# Editing a nanobody against ubiquitin-conjugating enzyme E2 G2

The target is mammalian ubiquitin-conjugating enzyme E2 G2, which helps tag proteins for degradation. The site spans a largely hydrophobic strand surface, neighboring loops with several acidic residues, and the end of the C-terminal helix.

Target sequence: MAGTALKRLMAEYKQLTLNPPEGIVAGPMNEENFFEWEALIMGPEDTCFEFGVFPAILSFPLDYPLSPPKMRFTCEMFHPNIYPDGRVCISILHAPGDDPMGYESSAERWSPVQSVEKILLSVVSMLAEPNDESGANVDASKMWRDDREQFYKIAKQIVQKSLGL

Starting nanobody: EVQLVESGGGLVQPGRSLTLSCAASGFKSRLNLMGWYRQAPGKQRELVALIHKGRTDYADSVKGRFTISRDNAKNSIYLQMNSLRPEDTALYYCAKHLVLLIGGRYRPTTYWGQGTQVTVSS

Predicted starting complex, target first:
């Protein structure tokens, strides 16, 4: 079980190293533990998060890829799908039937054919197109819906904080 | 090993122009974002302009008046400041934002120049 997970994670790391997606860096925090990764995600172009540099941790279960990893940003974030403590709440991180937020039936869920790369690309898409359906951050969800200009102002502050300001 | 050297600051009258320059030592990194910041006396340092891969962003207070540009051959960025106002008076810093792998963690890290003073006064 753990040997299968390790082989899969090593193969995915090799793929990400050879063909890195634009604006994404990810890999194990040290080579002695492939079940804990750090990722760096740049804010998508033409969005309120553009120029942001956002670190996150992925924690993989021993039965990966049967179960998805957990993902948490380690920097301050302000987004409807990110809890205030940084935990990421999007549909691809949940298997069918594990639906804590009532995700739409069309939303892509976790399955063993998914990958770390797909998770990270889904997070980039989440940053580019916030939606208020998850409610992981109630204040961000409300502001996205009711005061888009203030949301953009806070997002720019988040971007500046990610650069060490 | 990263070094940033700003130049081009000075005393100018309102409505005039200045061009700031920042020469950077080459440094290999996965992220290579550069920008201009400024700090007026008694105020916090604030963002003025950012540039990354030809894309730019500006503080609202300088939009339409300031232009950031990059010369990759000279590893330099520039800030063209037009229609200067007294409130633009500040110490202007060049910054280079990098990503370093420190202790198994990706750390956004910023290198700063020493700054160049811009004073806009009658």
């Amino acid at each position: 079980m753990a040997g299968t997970a390790l082989k899969r994670l090593m193969a995915e790391y090799k793929q990400l190293t050879l063909n890195p997606p634009e604006g994404i860096v990810a890999g194990p925090m040290n080579e002695e533990n492939f079940f804990e990764w750090e990722a760096l995600i740049m804010g998508p172009e033409d969005t309120c998060f553009e120029f942001g540099v956002f670190p996150a941790i992925l924690s993989f279960p021993l039965d990966y890829p049967l179960s998805p990893p957990k993902m948490r940003f380690t920097c301050e974030m302000f987004h409807p799908n990110i809890y205030p403590d940084g935990r990421v709440c999007i549909s691809i991180l949940h298997a069918p039937g594990d639906d804590p937020m009532g995700y739409e039936s069309s939303a892509e869920r976790w399955s063993p054919v998914q990958s770390v790369e797909k998770i990270l690309l889904s997070v980039v898409s989440m940053l580019a197109e916030p939606n208020d359906e998850s409610g992981a951050n109630v204040d961000a969800s409300k502001m996205w819906r009711d005061d888009r200009e203030q949301f953009y102002k806070i997002a720019k502050q988040i971007v500046q904080k990610s650069l060490g300001l | 090993e990263v070094q940033l050297v700003e130049s081009g600051g000075g005393l100018v009258q309102p409505g005039r122009s200045l061009t700031l320059s920042c020469a950077a030592s080459g440094f290999k990194s996965r992220l290579n974002l550069m920008g201009w910041y400024r700090q007026a006396p008694g105020k916090q340092r604030e963002l003025v302009a950012l540039i990354h891969k030809g894309r730019t962003d500006y503080a609202d207070s300088v939009k339409g008046r300031f232009t950031i540009s990059r010369d990759n051959a000279k590893n330099s960025i520039y800030l063209q400041m037009n229609s200067l106002r007294p409130e633009d008076t500040a110490l202007y810093y060049c910054a280079k934002h990098l990503v370093l792998l420190i202790g198994g963690r990706y750390r956004p890290t910023t290198y700063w120049g020493q700054g160049t003073q811009v004073t806009v006064s009658s």

Residues are numbered sequentially along each chain, not by an antibody scheme. All structures and binding outcomes here are computed, not measured. Each step edits the parent, the best design so far.

## Step 1: V99→I

V99→I, in CDR3, is predicted to improve binding. Valine rests against target L40, while isoleucine reaches both L40 and V53. Its extra carbon probably fills the space between these hydrophobic strand residues better. This variant becomes the parent.

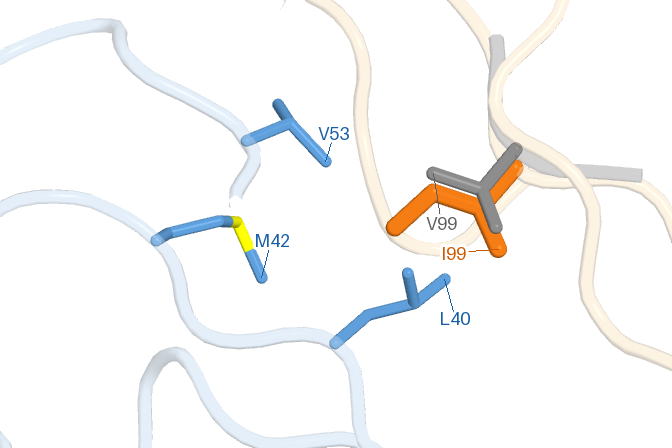
V99→I, with the old side chain gray, the new one orange, and target L40, M42 and V53 blue. These views use one predicted model apiece and draw its polar contacts as dashes; only those that persist from model to model count as bonds in the text.

## Step 2: H97→Y and Y106→F

Together, the CDR3 edits H97→Y and Y106→F are predicted to impair binding. Position 97 stays against target L163. Position 106 keeps target V25 and L40, adding A26 and a backbone hydrogen bond to E38. These contacts do not explain the decline, and neither edit can be blamed alone. Both are dropped.

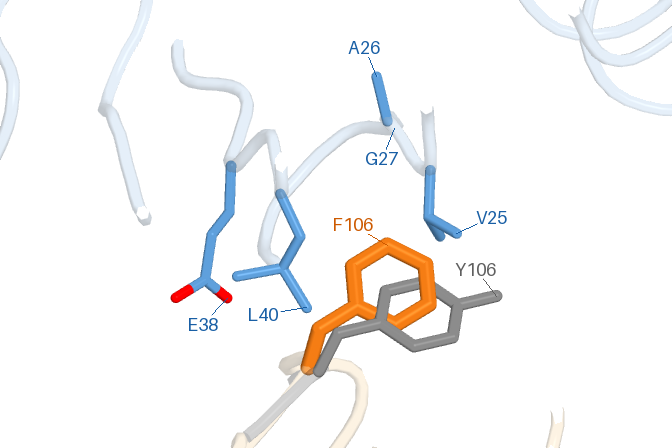
Y106→F beside target V25, A26, E38 and L40.

## Step 3: Y106→W

With Y106→W, predicted binding is essentially unchanged. Tyrosine touches target V25 and L40, whereas tryptophan retains only V25. The larger ring finds no new partner, and the parent keeps Y106.

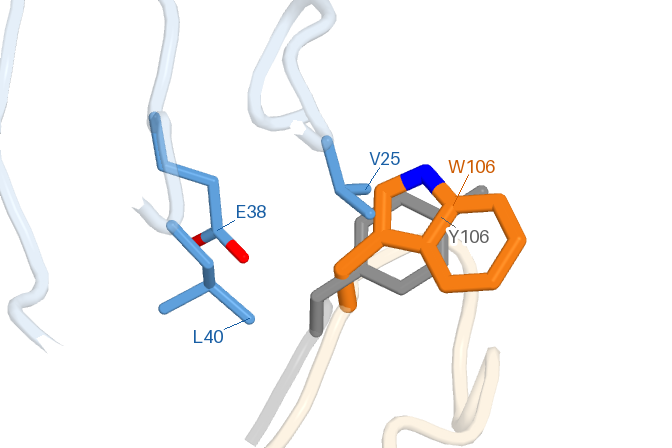
Y106→W near target V25, E38 and L40.

## Step 4: L33→Y

In CDR1, L33→Y is predicted to improve binding. Leucine lies against target F51 and L163; tyrosine meets F51 and V53. Elsewhere, binder D60 gains a salt bridge to target K156. A longer side chain may suit this hydrophobic patch, though shifts across the interface could also contribute. Y33 is carried forward.

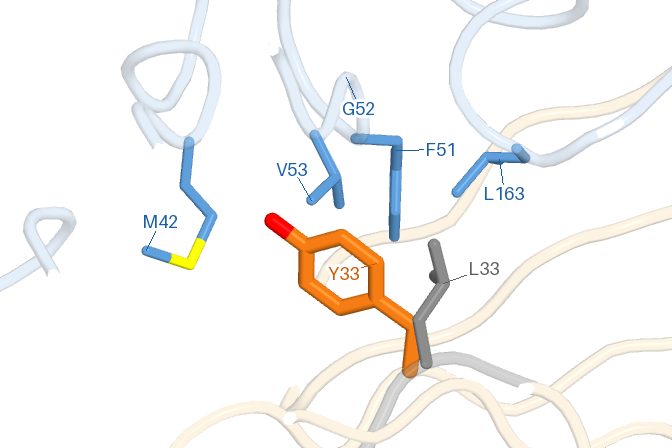
L33→Y among target M42, F51, V53 and L163.

## Step 5: R55→Y and A59→E

Pairing R55→Y with A59→E in CDR2 is predicted to impair binding severely. Arginine forms salt bridges with target D46 and E50. Tyrosine still lies against E45 and D46 in that loop, but has no charge to pair with them. Position 59 only grazes target K156 in either form. Lost charge pairing is the likely cause, although the edits are not separated. The parent stands.

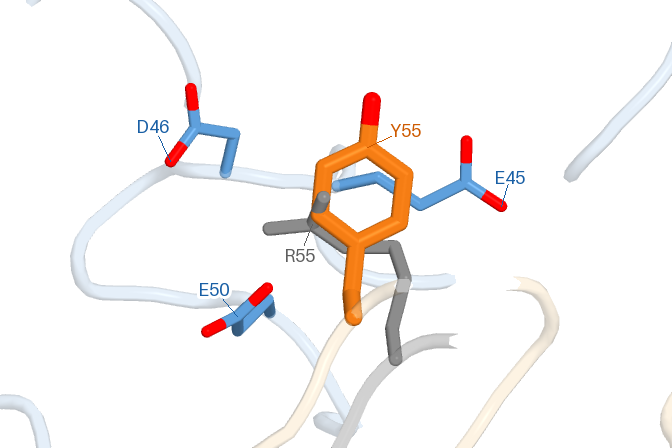
R55→Y beside target E45, D46 and E50.

## Step 6: Y106→W

On the parent that now carries Y33, Y106→W leaves predicted binding about the same. Both rings rest on target V25, and the backbone hydrogen bond to target E38 disappears without evident cost. Extra ring area again seems to offer nothing, so Y106 stays.

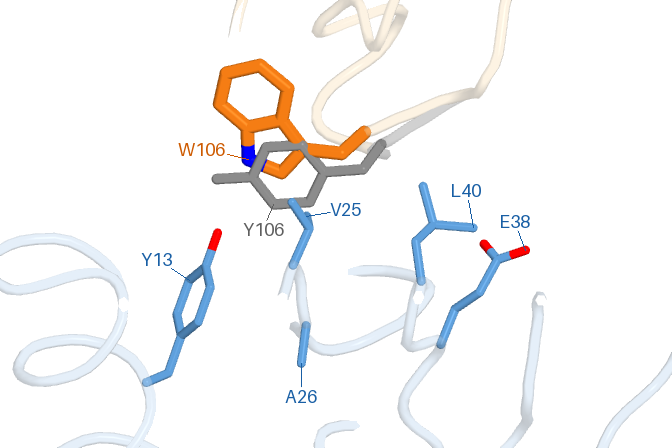
Y106→W with target Y13, V25, A26, E38 and L40.

## Step 7: I99→F

The CDR3 edit I99→F is predicted to impair binding. In this parent, isoleucine sits against target L40 and M42, while phenylalanine meets V53 and L163 instead. Binder Y58 and D60 also lose their bonds to target K156, and binder L47 leaves target Q160. The ring may be too bulky here, shifting the nanobody against the helix. I99 is retained.

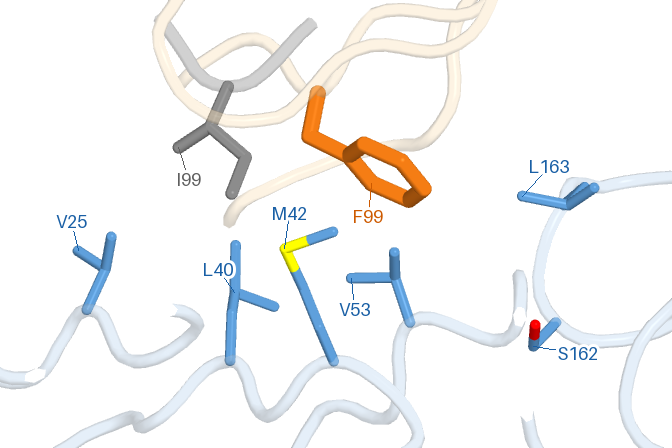
I99→F among target L40, M42, V53 and L163.

## Step 8: I99→V and Y106→R

Combined in CDR3, I99→V and Y106→R are predicted to impair binding sharply. Valine keeps target L40 but loses M42. Arginine preserves the contact with target V25 and the backbone bond to E38, and also leans on E38 and L40, while binder R105 loses its contact with target E38.

Step 1 suggests that valine accounts for some of the decline. Placing a charge against hydrophobic strand residues may add to it. Neither edit is kept.

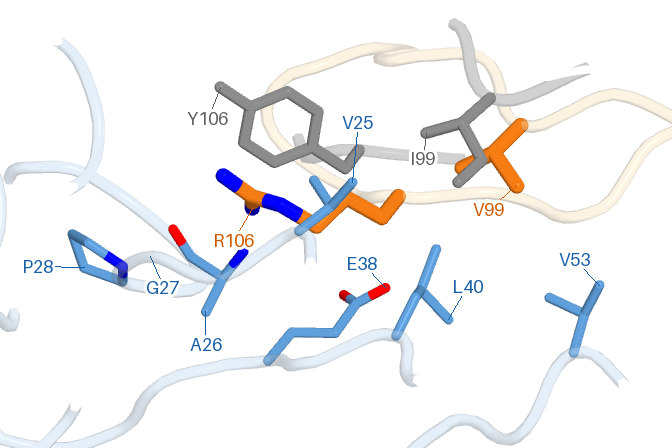
Y106→R and I99→V with target V25, E38, L40 and V53.

## Step 9: G104→A

G104→A, in CDR3, makes little difference to predicted binding. Glycine skims target P28, and alanine only brushes P28, M29 and N30. The position seems too peripheral for a methyl group to matter, and the parent keeps glycine.

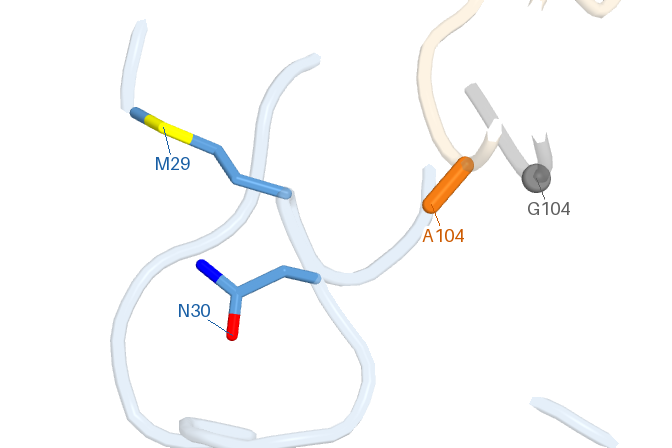
G104→A near target M29 and N30.

## Step 10: H97→I

The single edit H97→I is predicted to impair binding. Both side chains touch target L163, so that contact does not explain the result. Elsewhere, binder I99 loses target M42 and binder R55 lies less closely against target D46, although binder Y33 gains target L163. The branched side chain may seat CDR3 differently. H97 stays.

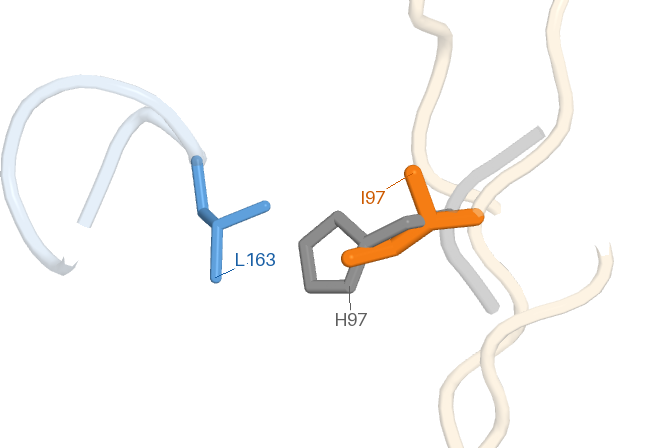
H97→I beside target L163.

## Step 11: R55→S and I99→V

R55→S and I99→V together are predicted to impair binding greatly. Serine hydrogen-bonds to target E45 and E50, but arginine's salt bridges to D46 and E50 are gone. Valine again gives up target M42. The edits may share the cost, yet both variants lacking R55 fare badly, suggesting that the acidic loop favors a positive partner. The parent is unchanged.

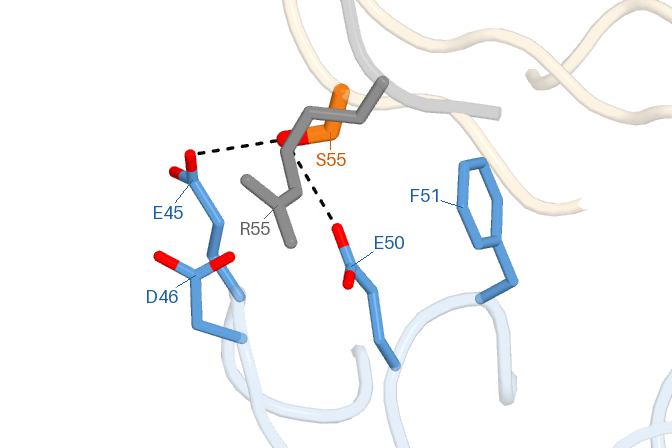
R55→S with target E45, D46, E50 and F51.

## Step 12: Y33→M

Predicted binding holds roughly level with Y33→M. Methionine keeps target F51 and trades V53 for L163, so an aromatic ring appears unnecessary. Leucine touched the same pair yet ranked below tyrosine, which hints that reach or fit matters more than which neighbors are touched. Y33 remains.

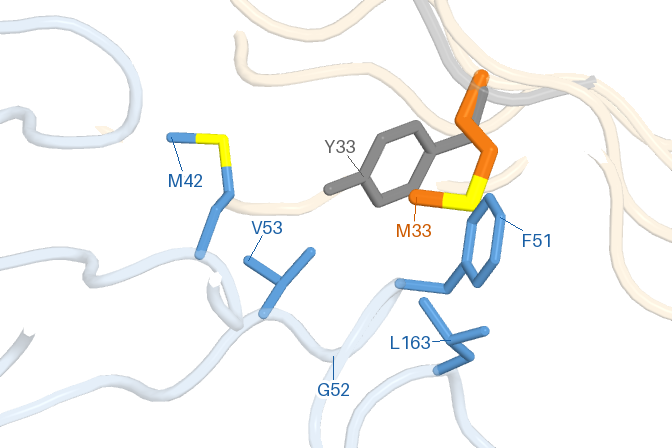
Y33→M among target M42, F51, V53 and L163.

## Step 13: P108→F and T109→I

The adjacent CDR3 edits P108→F and T109→I are predicted to improve binding. Proline touches target L40 and V53, whereas phenylalanine spans V53 and L163. Position 109 has no lasting target contact before or after. Binder R30 also gains target V25, and binder Y106 gains target A26.

A ring linking strand and helix is a plausible explanation, but either edit could also reshape the loop, so credit belongs to the pair. Both enter the parent.

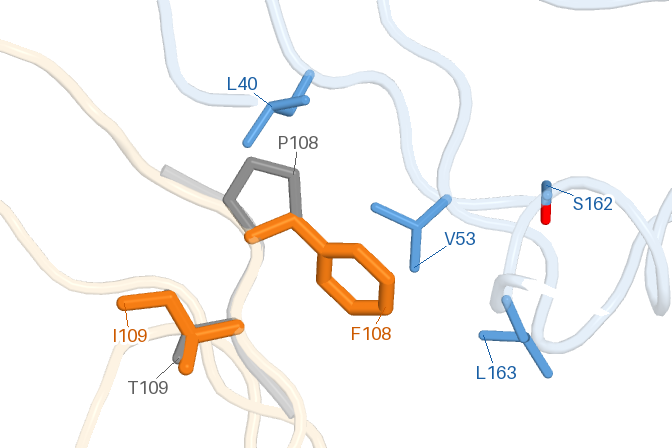
P108→F and T109→I with target L40, V53, S162 and L163.

## Step 14: R30→I

R30→I, in CDR1, has no clear effect on predicted binding. Arginine touches target P20 and V25 and hydrogen-bonds to the backbone of P21 and I24. Isoleucine keeps only V25. Those bonds may bring little net benefit, perhaps because water can satisfy the same groups. R30 is kept.

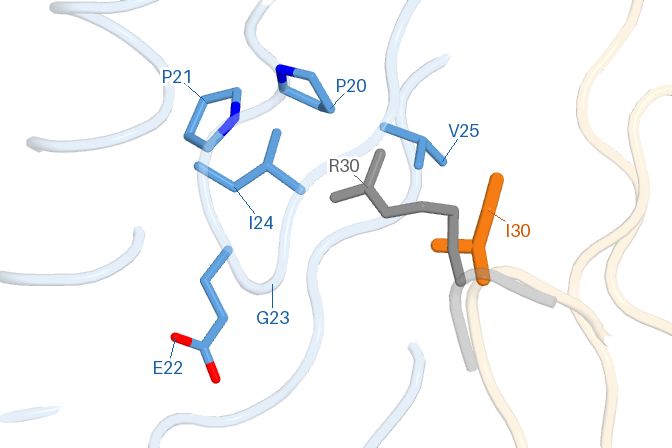
R30→I beside target P20, P21, I24 and V25.

## Step 15: I51→Y

After the CDR2 edit I51→Y, predicted binding is much as before. Either side chain makes only glancing contact with target F51, and binder H97 loses target L163 without apparent penalty. The edit is not adopted.

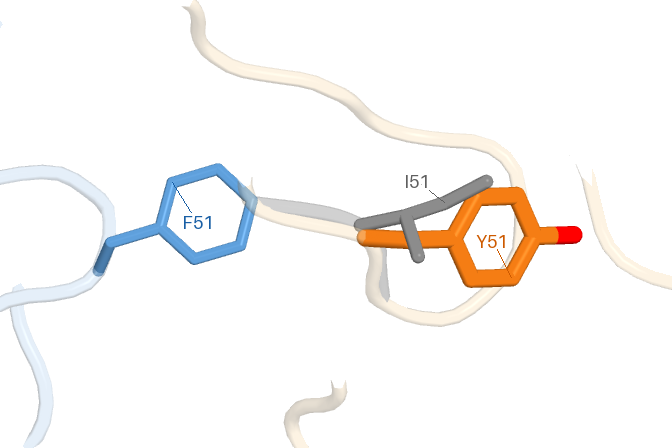
Binder I51→Y near target F51.

## The design with L33→Y, V99→I, P108→F and T109→I

The best design is the one from step 13. It is predicted to bind far better than the start, and its interface is modelled with confidence.

Final nanobody: EVQLVESGGGLVQPGRSLTLSCAASGFKSRLNYMGWYRQAPGKQRELVALIHKGRTDYADSVKGRFTISRDNAKNSIYLQMNSLRPEDTALYYCAKHLILLIGGRYRFITYWGQGTQVTVSS

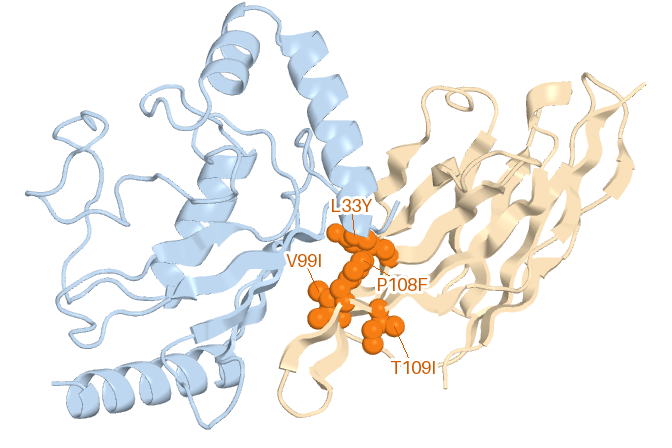
The final complex, with the target pale blue, the binder pale orange and side chains that differ from the start as orange spheres.

## What this target wants from a binder

The predictions favor hydrophobic coverage of target L40, M42, F51, V53 and L163. On the binder, that means isoleucine at 99, tyrosine or methionine at 33, and F108 paired with I109. Histidine is the best residue tried at 97, while tyrosine and tryptophan serve about equally at 106.

Beside this patch, the predictions favor binder R55 facing target D46 and E50. The final model also pairs binder K53 with target E22, binder R105 with target E38, and binder D57 and D60 with target K156, though no edit tests these directly.

The predictions argue against valine or phenylalanine at 99 and isoleucine at 97. On evidence from paired edits only, they also discourage removing the positive charge at 55 or adding one at 106.